# Editing a nanobody against a DUF2922 domain-containing protein

A tyrosine presents its ring from a strand of the target, a DUF2922 domain-containing protein from Schleiferilactobacillus. Around it lie polar and acidic side chains, with an arginine-rich tail nearby. The binder is a nanobody (VHH) of 119 residues whose three variable loops, CDR1 to CDR3, all meet this surface.

Target sequence: MMKKKTIKKLLKQQNQRTEYFYIQFSDGRTLEVPVQVSSSNTAAHDDLVDRIAHKTGTMTGQNGQVFDFKKIIHYDVEDTRRAGFGQ

Starting binder: QVQLVESGGGLVQAGGSLRLSCTASGRTFSIIFTAWFRQAPGKEREFLATVNWRTGRTYYMDSVKGRFTISRDKGKNTVYLQMDSLKPEDTAVYYCTANVRGRSGEAYWGQGTQVTVSS

A model of the two together, with the target as the first chain:
Amino acid sequence: MMKKKTIKKLLKQQNQRTEYFYIQFSDGRTLEVPVQVSSSNTAAHDDLVDRIAHKTGTMTGQNGQVFDFKKIIHYDVEDTRRAGFGQ
Amino acid sequence: QVQLVESGGGLVQAGGSLRLSCTASGRTFSIIFTAWFRQAPGKEREFLATVNWRTGRTYYMDSVKGRFTISRDKGKNTVYLQMDSLKPEDTAVYYCTANVRGRSGEAYWGQGTQVTVSS
């Protein structure tokens, strides 16, 4: 069993979290992009927000699907993916 | 999986109004976006409006902004499309869609409901 002090230290060192971007496209598809962020590093988040705002390029999903960012309509960001939790 | 059933379509005179409903069932807790599309004969499907299921944030295409209103009632698992100032060019089959967490790719689609606007 880890001591309370050790757990607190690990939580401070690992203030990382996963943000999930849900990007909606005009053809009805959605791209889910997990992004690692911490209090000291938001570069991946900022880069993706910039690409969405400028509708830049394409992105390939994990299943090989190609998503054209010019077709983006809307997006949302959640800190915890809710699929499979609870009800 | 999520099932979607649209209702509320019909025949209406130009300038009139209709309210479409779409009731979701199944694993509805996983829904992130719901949206309305339409397809007129011989045309590609057209995105109209979307609502974020959690937040209620909405987005509209310019062609329907100000005339159509999307909303949702989480308690009834239902998304709505209020259509005002209808024009003959709004004649189409209207489809409800839902996108879910954990599934990049295609939305779930309803069977559609016909809207016909006569001049």
């Amino acid at each position: 069993m880890m001591k309370k002090k050790t757990i607190k230290k690990l939580l401070k060192q690992q203030n990382q979290r996963t943000e999930y971007f849900y990007i909606q496209f005009s053809d009805g598809r959605t791209l889910e992009v997990p992004v690692q962020v911490s209090s000291s590093n938001t570069a991946a988040h900022d880069d993706l927000v910039d690409r969405i705002a400028h509708k830049t390029g394409t992105m390939t999903g994990q299943n090989g699907q190609v998503f054209d960012f010019k077709k983006i309509i809307h997006y949302d960001v959640e800190d915890t993916r809710r699929a499979g939790f609870g009800q | 999986q999520v099932q979607l059933v649209e209702s509320g379509g019909g025949l209406v005179q130009a300038g009139g109004s209709l309210r479409l409903s779409c009731t979701a069932s199944g694993r509805t807790f996983s829904i992130i976006f719901t949206a309305w599309f339409r397809q007129a004969p011989g045309k590609e499907r057209e995105f109209l409006a979307t609502v974020n299921w959690r937040t209620g944030r909405t987005y509209y295409m310019d062609s329907v902004k100000g005339r159509f209103t999307i909303s949702r009632d989480k308690g009834k698992n239902t998304v709505y499309l209020q259509m005002d100032s209808l024009k003959p060019e709004d004649t189409a089959v209207y489809y409800c869609t839902a996108n879910v967490r954990g599934r990049s790719g295609e939305a779930y689609w309803g069977q559609g409901t016909q809207v016909t606007v006569s001049s």

All structures and outcomes here come from computational prediction, and real binding may differ. Numbering runs sequentially along each chain, without an antibody scheme. Each round edits the baseline, the best design so far, which changes only where stated.

## Serine for Asn99, threonine for Gly105

Introduced into the baseline, serine in place of Asn99 and threonine in place of Gly105 produce no net change in predicted binding. In CDR3, the shorter serine keeps the hydrogen bond to target Thr30 but loses the one to the target's Gly28 backbone. Thr105 retains glycine's backbone bond to Thr30, adds a hydrogen bond to target Gln65 and packs against target Phe67. Binder Ser104 lets go of the target's Glu32 backbone. Gains and losses may cancel.

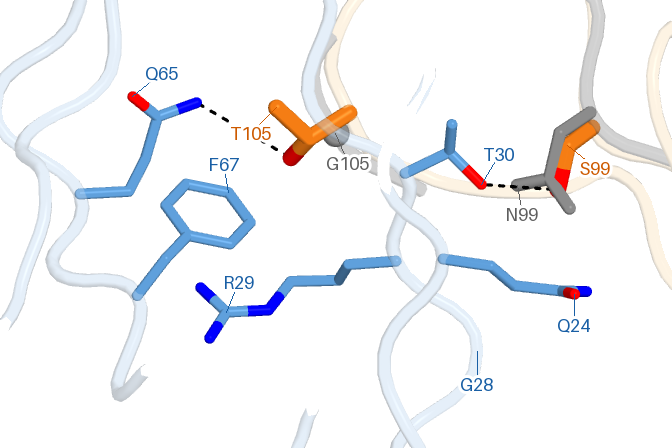
Ser99 and Thr105 near target Gly28, Thr30, Gln65 and Phe67, with old side chains gray, new ones orange and target residues blue. Each close-up shows one of several predicted models, with close polar atoms joined by dashes; the description keeps to bonds found in a majority of the models.

## Leucine for Ser104

Carrying leucine in place of Ser104, the binder is predicted to bind worse than the baseline. Serine hydrogen-bonds to the backbone of target Glu32. Leucine lacks a hydroxyl and instead lies against the target's Tyr22, Thr30 and Glu32, with a backbone bond to Thr30. Binder Arg101 leaves Tyr22 and binder Gly102 loses its bond to Glu32, suggesting that the bulkier side chain disturbs CDR3.

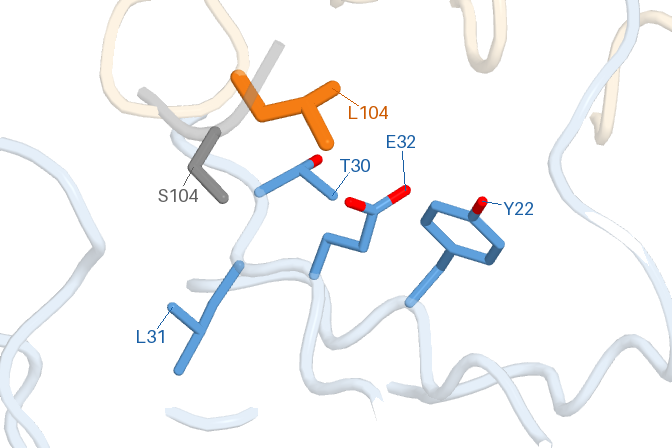
Leucine in place of Ser104, with target Tyr22, Thr30, Leu31 and Glu32.

## Tyrosine for Thr50

Tyrosine in place of Thr50 seems, in the model, to diminish affinity sharply. This CDR2 threonine hydrogen-bonds to target Gln24 and fits against it and target His74. The variant has no reliably predicted binding arrangement, plausibly because the ring is too large for that space.

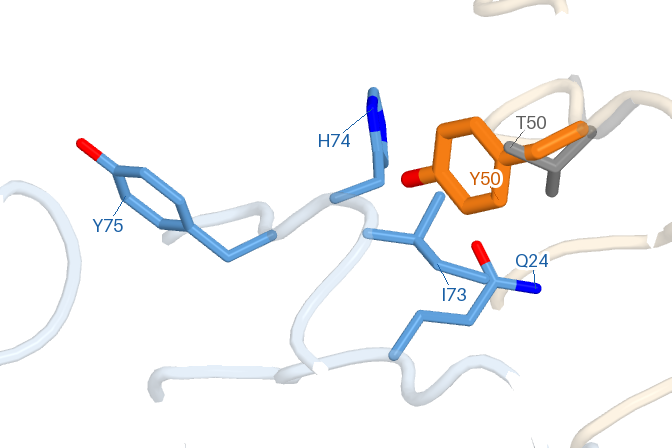
Tyrosine in place of Thr50, laid onto the earlier pose beside target Gln24 and His74.

## Serine for Phe29, valine for Thr34

With serine in place of Phe29 and valine in place of Thr34, the binder is expected to bind about as tightly. Both positions are in CDR1. Phe29 only grazes the target's Phe85 and Gly86, and serine makes no lasting contact. Neither threonine nor valine at position 34 engages the target consistently, so little appears to be at stake in this pose.

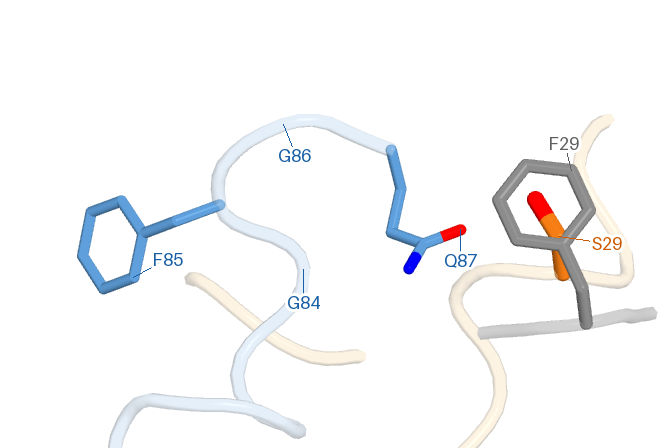
Serine in place of Phe29, near target Phe85 and Gly86.

## Threonine for Ser104

For the variant with threonine in place of Ser104, the modelled interface binds much like the baseline's. Threonine preserves the hydroxyl and the bond to the target's Glu32 backbone. It also touches target Leu31, Asn63 and Phe67, and its backbone bonds to Asn63. A small polar residue seems to fit where leucine does not, although the extra contacts bring no evident benefit.

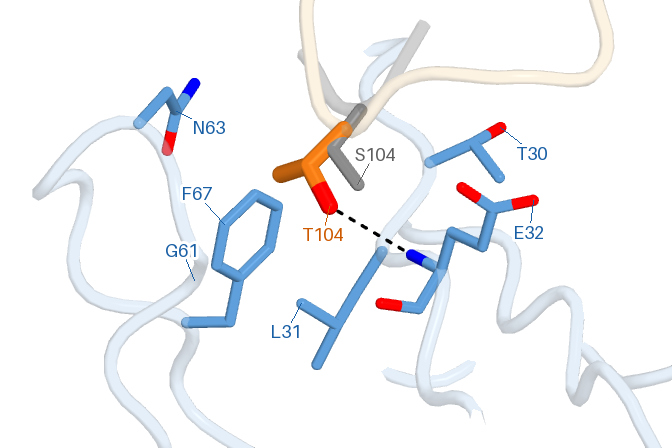
Threonine in place of Ser104, among target Leu31, Glu32, Asn63 and Phe67.

## Phenylalanine for Ile32, histidine for Ser104

Together, phenylalanine in place of Ile32 and histidine in place of Ser104 produce a loss in predicted binding. The binder shifts on the target. In CDR1, Phe32 keeps isoleucine's contact with target Tyr22 and reaches target Arg82. His104 exchanges the Glu32 bond for packing on target Asn63 and a backbone bond to target Gln65. Binder Arg101 moves close to the like-charged target Arg81. Bulk at position 104 may again be unfavorable, but the edits cannot be separated.

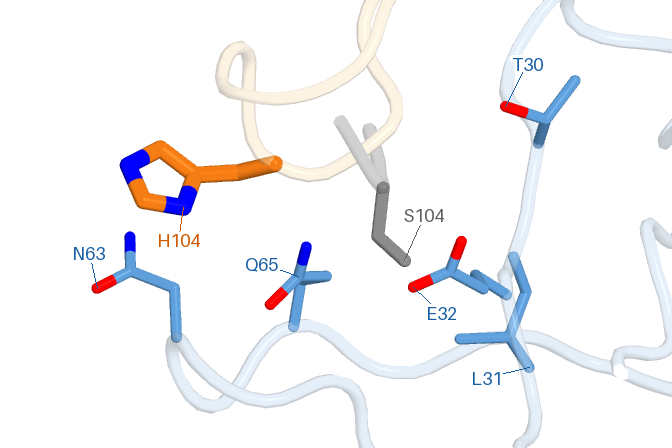
Histidine in place of Ser104, with target Glu32, Asn63 and Gln65.

## Tyrosine for Phe33, threonine for Arg54

Carrying tyrosine in place of Phe33 and threonine in place of Arg54, the binder is predicted to bind like the baseline. Phe33, in CDR1, lies across the target's Tyr22, Gln24 and His74 to Asp76. Tyrosine keeps most of this packing and adds hydrogen bonds to Asp76 and the Tyr22 backbone. In CDR2, Thr54 gives up arginine's salt bridges to target Asp76 and Glu78, while binder Arg57 takes over at Asp76. The new bonds may offset the lost ones.

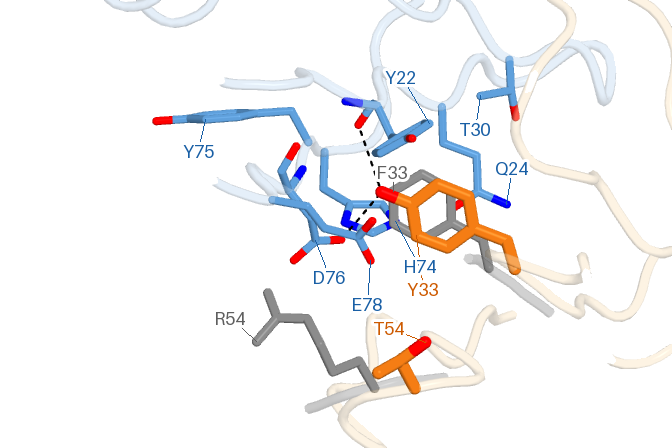
Tyr33 and Thr54, with target Tyr22, Gln24, His74, Asp76 and Glu78.

## Methionine for Tyr59

Methionine in place of Tyr59 seems to leave predicted affinity intact. The CDR2 tyrosine rests on target Ile73, and methionine covers both Ile73 and target His74. Nonpolar contact appears sufficient here, with or without a ring.

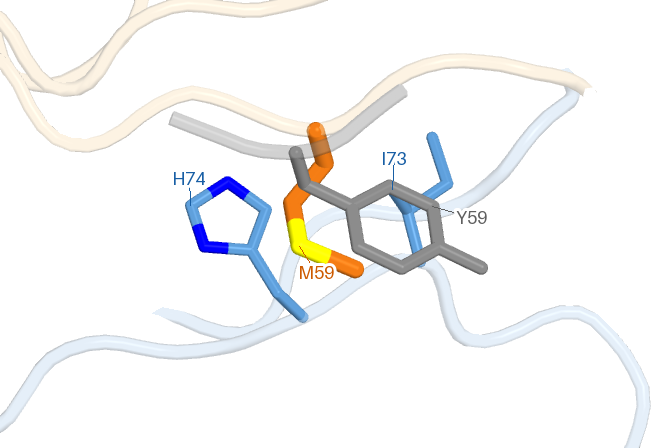
Methionine in place of Tyr59, beside target Ile73 and His74.

## Proline for Trp53, glycine for Ser104

With proline in place of Trp53 and glycine in place of Ser104, the binder is expected to bind more tightly, and this design becomes the baseline. Neither residue at CDR2 position 53 contacts the target consistently at this stage. Gly104 trades serine's Glu32 bond for a backbone bond to target Gln65. The pose shifts, bringing binder Ile32 and Arg54 against target Arg82 and letting binder Asn52 hydrogen-bond to target Glu78, while Arg54 loses its salt bridge to target Asp76.

Proline restricts a backbone and glycine frees it, so the loops may settle differently. Neither edit can take the credit alone.

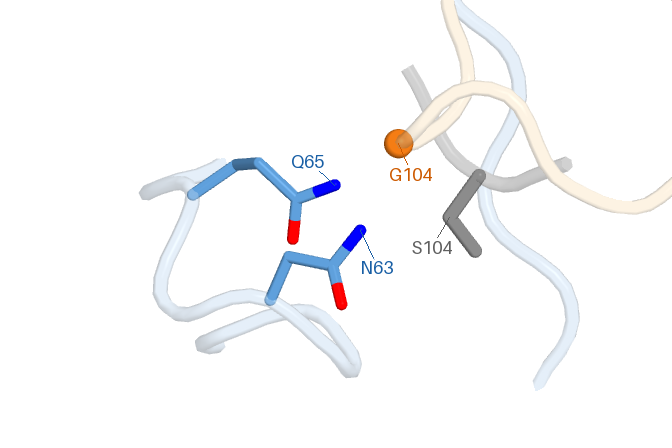
Glycine in place of Ser104 near target Asn63 and Gln65, with the old binder laid onto the new pose.

## Threonine for Gly105

For the variant with threonine in place of Gly105, the modelled interface binds worse. As before, threonine keeps the backbone bond to target Thr30 and reaches target Gln65 and Phe67. However, binder Gly104 loses its own bond to Gln65, and binder Ile32 leaves target Arg82. The edit is neutral alongside Ser99 in the starting design, so its cost here may come from disturbing contacts specific to the new pose.

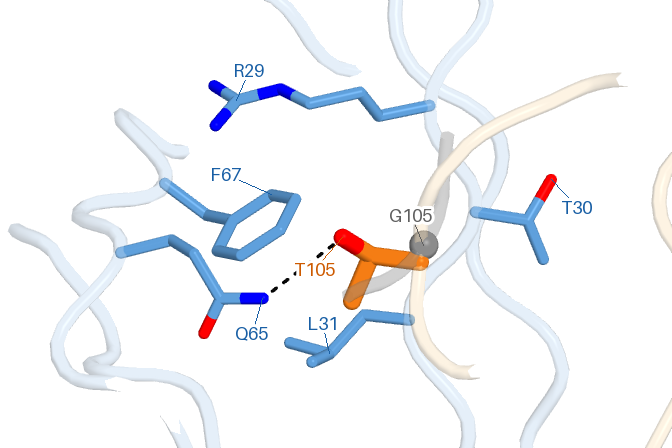
Threonine in place of Gly105, with target Thr30, Gln65 and Phe67.

## Glycine for Thr50

Introduced into the baseline, glycine in place of Thr50 produces a large loss in predicted binding. The model cannot place the variant with confidence. Glycine removes the side chain that bonds to target Gln24 and packs against target His74. Since tyrosine also fares badly, the position probably needs something near threonine's size, whether for the interface or to support CDR2.

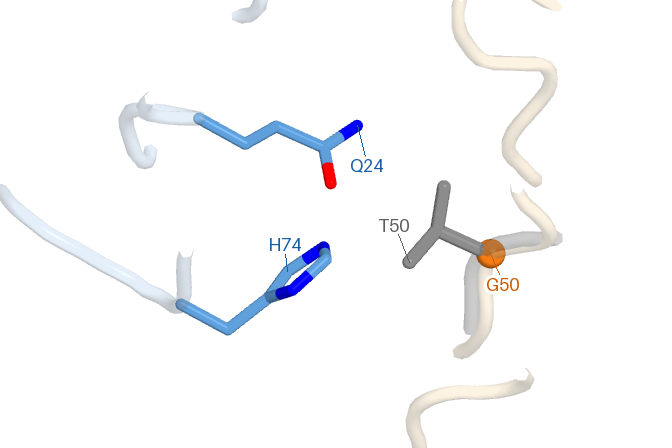
Glycine in place of Thr50, laid onto the earlier pose beside target Gln24 and His74.

## Leucine for Ser30, asparagine for Arg103

Carrying leucine in place of Ser30 and asparagine in place of Arg103, the binder is predicted to bind worse than the baseline. Ser30 in CDR1 only brushes target Ala83, and Leu30, Arg103 and Asn103 have no persistent target contact. Elsewhere, binder Arg54 leaves target Arg82, and binder Arg101 loses a salt bridge it makes with target Glu32 in this baseline. Contacts at the edited positions do not explain the result, which may be indirect.

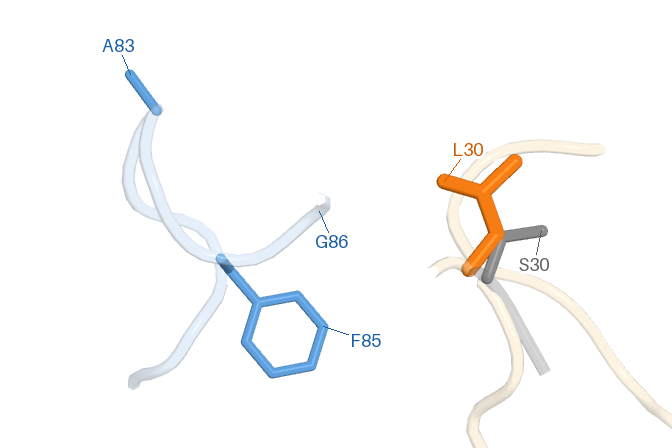
Leucine in place of Ser30, near target Ala83, Phe85 and Gly86.

## Leucine for Ile32

Leucine in place of Ile32 seems to enhance predicted affinity, and the variant becomes the baseline. Isoleucine packs against the target's Tyr22 and Arg82. Leucine releases Tyr22, stays on Arg82 and adds a backbone hydrogen bond to it, while binder Thr34 comes against target Phe85. Leucine branches farther from the backbone than isoleucine, which may let CDR1 fit the target's tail more closely. Phe32 also makes the Arg82 bond, in a weaker design, so that bond alone is no guarantee of a gain.

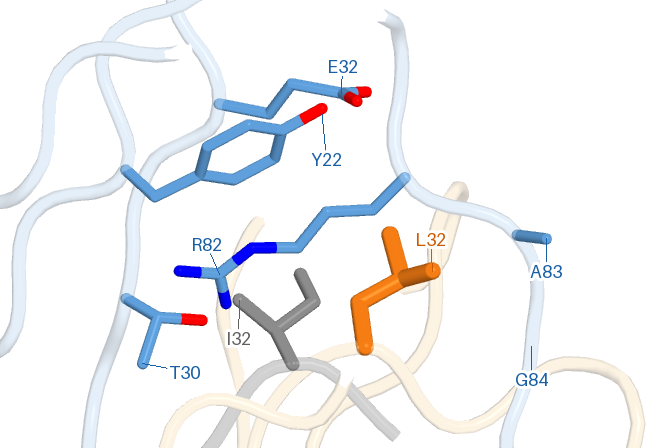
Leucine in place of Ile32, with target Tyr22, Arg82 and Ala83.

## Aspartate for Arg101

With aspartate in place of Arg101, the binder is expected to bind far less tightly. In the baseline, this CDR3 arginine forms a salt bridge with target Glu32, bonds to the target's Arg82 backbone and packs against target Arg81 despite their like charges. Aspartate, short and negative, touches only target Gly84. The pose shifts, and binder Ile31 and Thr34 lose their hold on target Phe85. Arginine may therefore help hold the tail in place.

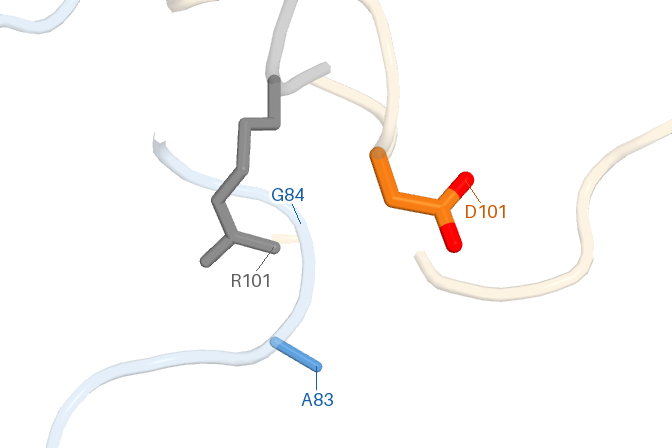
Aspartate in place of Arg101 near target Ala83 and Gly84, with the old binder laid onto the new pose.

## Methionine for Arg101

For the variant with methionine in place of Arg101, the modelled interface binds far worse. Methionine packs against target Phe85 but replaces neither the salt bridge nor the hydrogen bond. The pose again shifts, and binder Ile31 and Thr34 again leave Phe85. Because a long neutral side chain also fares badly, the loss probably reflects the missing charged, hydrogen-bonding tip of arginine more than any repulsion of aspartate.

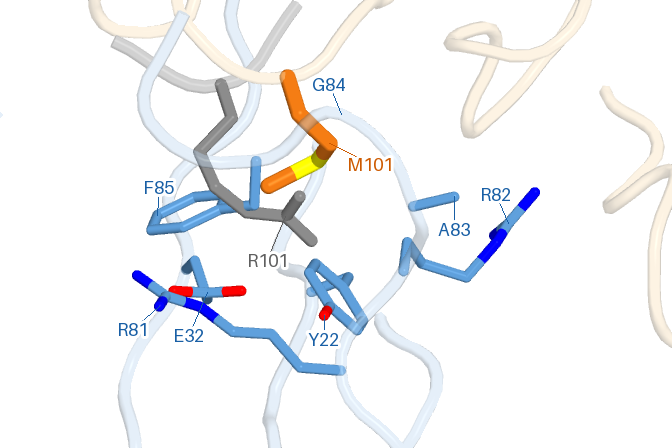
Methionine in place of Arg101, with target Glu32, Arg81, Arg82 and Phe85.

## Threonine for Glu106

Introduced into the baseline, threonine in place of Glu106 produces no net change in predicted binding. The CDR3 glutamate lies against target Arg29 without forming a salt bridge, and threonine hardly reaches it. Despite the opposite charges, that contact appears to contribute little.

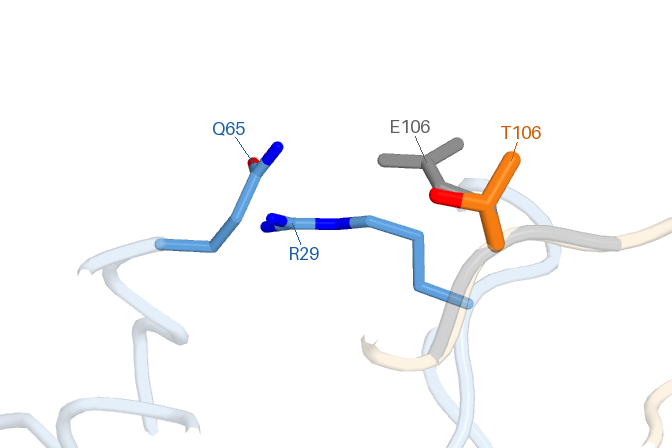
Threonine in place of Glu106, near target Arg29 and Gln65.

## Isoleucine for Phe33

Carrying isoleucine in place of Phe33, the binder is predicted to bind far worse than the baseline. The ring packs against the target's Tyr22 and Thr30, whereas isoleucine finds no stable contact. As the pose shifts, binder Leu32 loses its bond to target Arg82 and binder Thr34 leaves target Phe85. Given that tyrosine is tolerated in an earlier pair of edits, this position probably needs the reach and flat face of an aromatic ring.

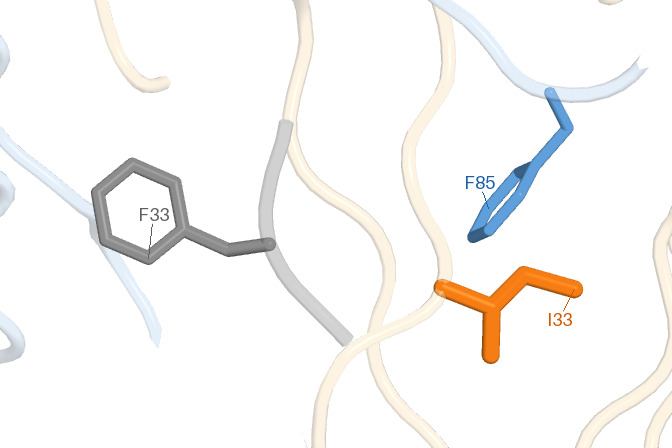
Isoleucine in place of Phe33 with target Phe85, the old binder laid onto the new pose.

## Tryptophan for Ala107

Tryptophan in place of Ala107 seems, in the model, to diminish affinity greatly. This CDR3 alanine makes only glancing contact with target Gly28, and the variant yields no dependable complex. Light contact need not mean spare room, and the large ring probably crowds this part of the target.

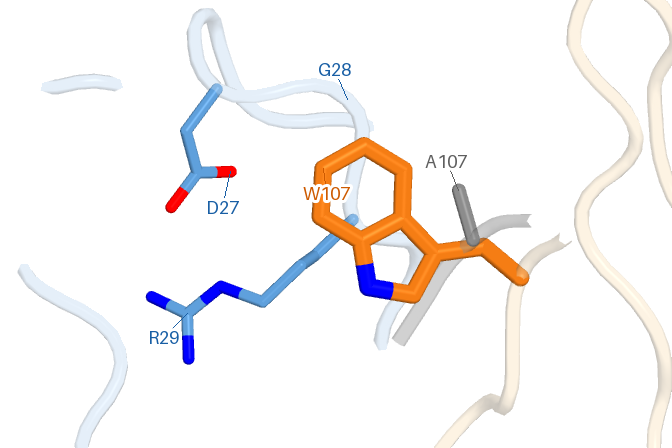
Tryptophan in place of Ala107, with target Asp27, Gly28 and Arg29.

## What the predictions favor

The best design carries leucine in place of Ile32, proline in place of Trp53 and glycine in place of Ser104. It is predicted to bind better than the starting design, and its interface is modelled with confidence.

Final binder: QVQLVESGGGLVQAGGSLRLSCTASGRTFSILFTAWFRQAPGKEREFLATVNPRTGRTYYMDSVKGRFTISRDKGKNTVYLQMDSLKPEDTAVYYCTANVRGRGGEAYWGQGTQVTVSS

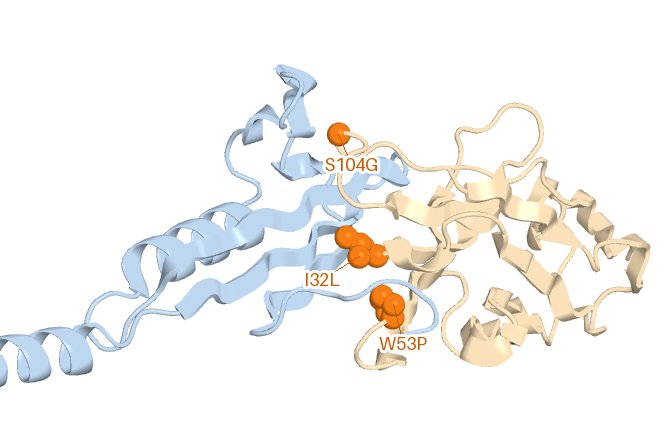
The final complex, with the target pale blue, the binder pale orange and the side chains that differ from the start as orange spheres.

The predictions favor a binder that covers the target's strands and also holds its tail. On the strands, binder position 33 calls for an aromatic ring against target Tyr22 and Thr30. Binder Asn99 and the Gly105 backbone hydrogen-bond to Thr30, while binder Asn52 and Arg54 supply hydrogen bonds and positive charge to the acidic patch of target Asp76 and Glu78. Binder Phe47, Tyr59 and Met61 cover target Ile73 with largely nonpolar side chains.

At the tail, binder Leu32 holds target Arg82, and binder Ile31, Thr34, Pro53, Arg72 and Val79 surround target Phe85. Position 101 favors arginine, which links target Glu32 to the Arg82 backbone.

Position 50 favors threonine over much larger or smaller residues, although it makes no steady target contact in the final model. Small residues suit positions 104 and 107, and glycine suits 105 in the final pose, while positions 59 and 106 tolerate the changes tried. The predictions argue against bulk at 50, 104 and 107, against removing the ring at 33 or the arginine at 101, and against edits that loosen the hold on the target's tail.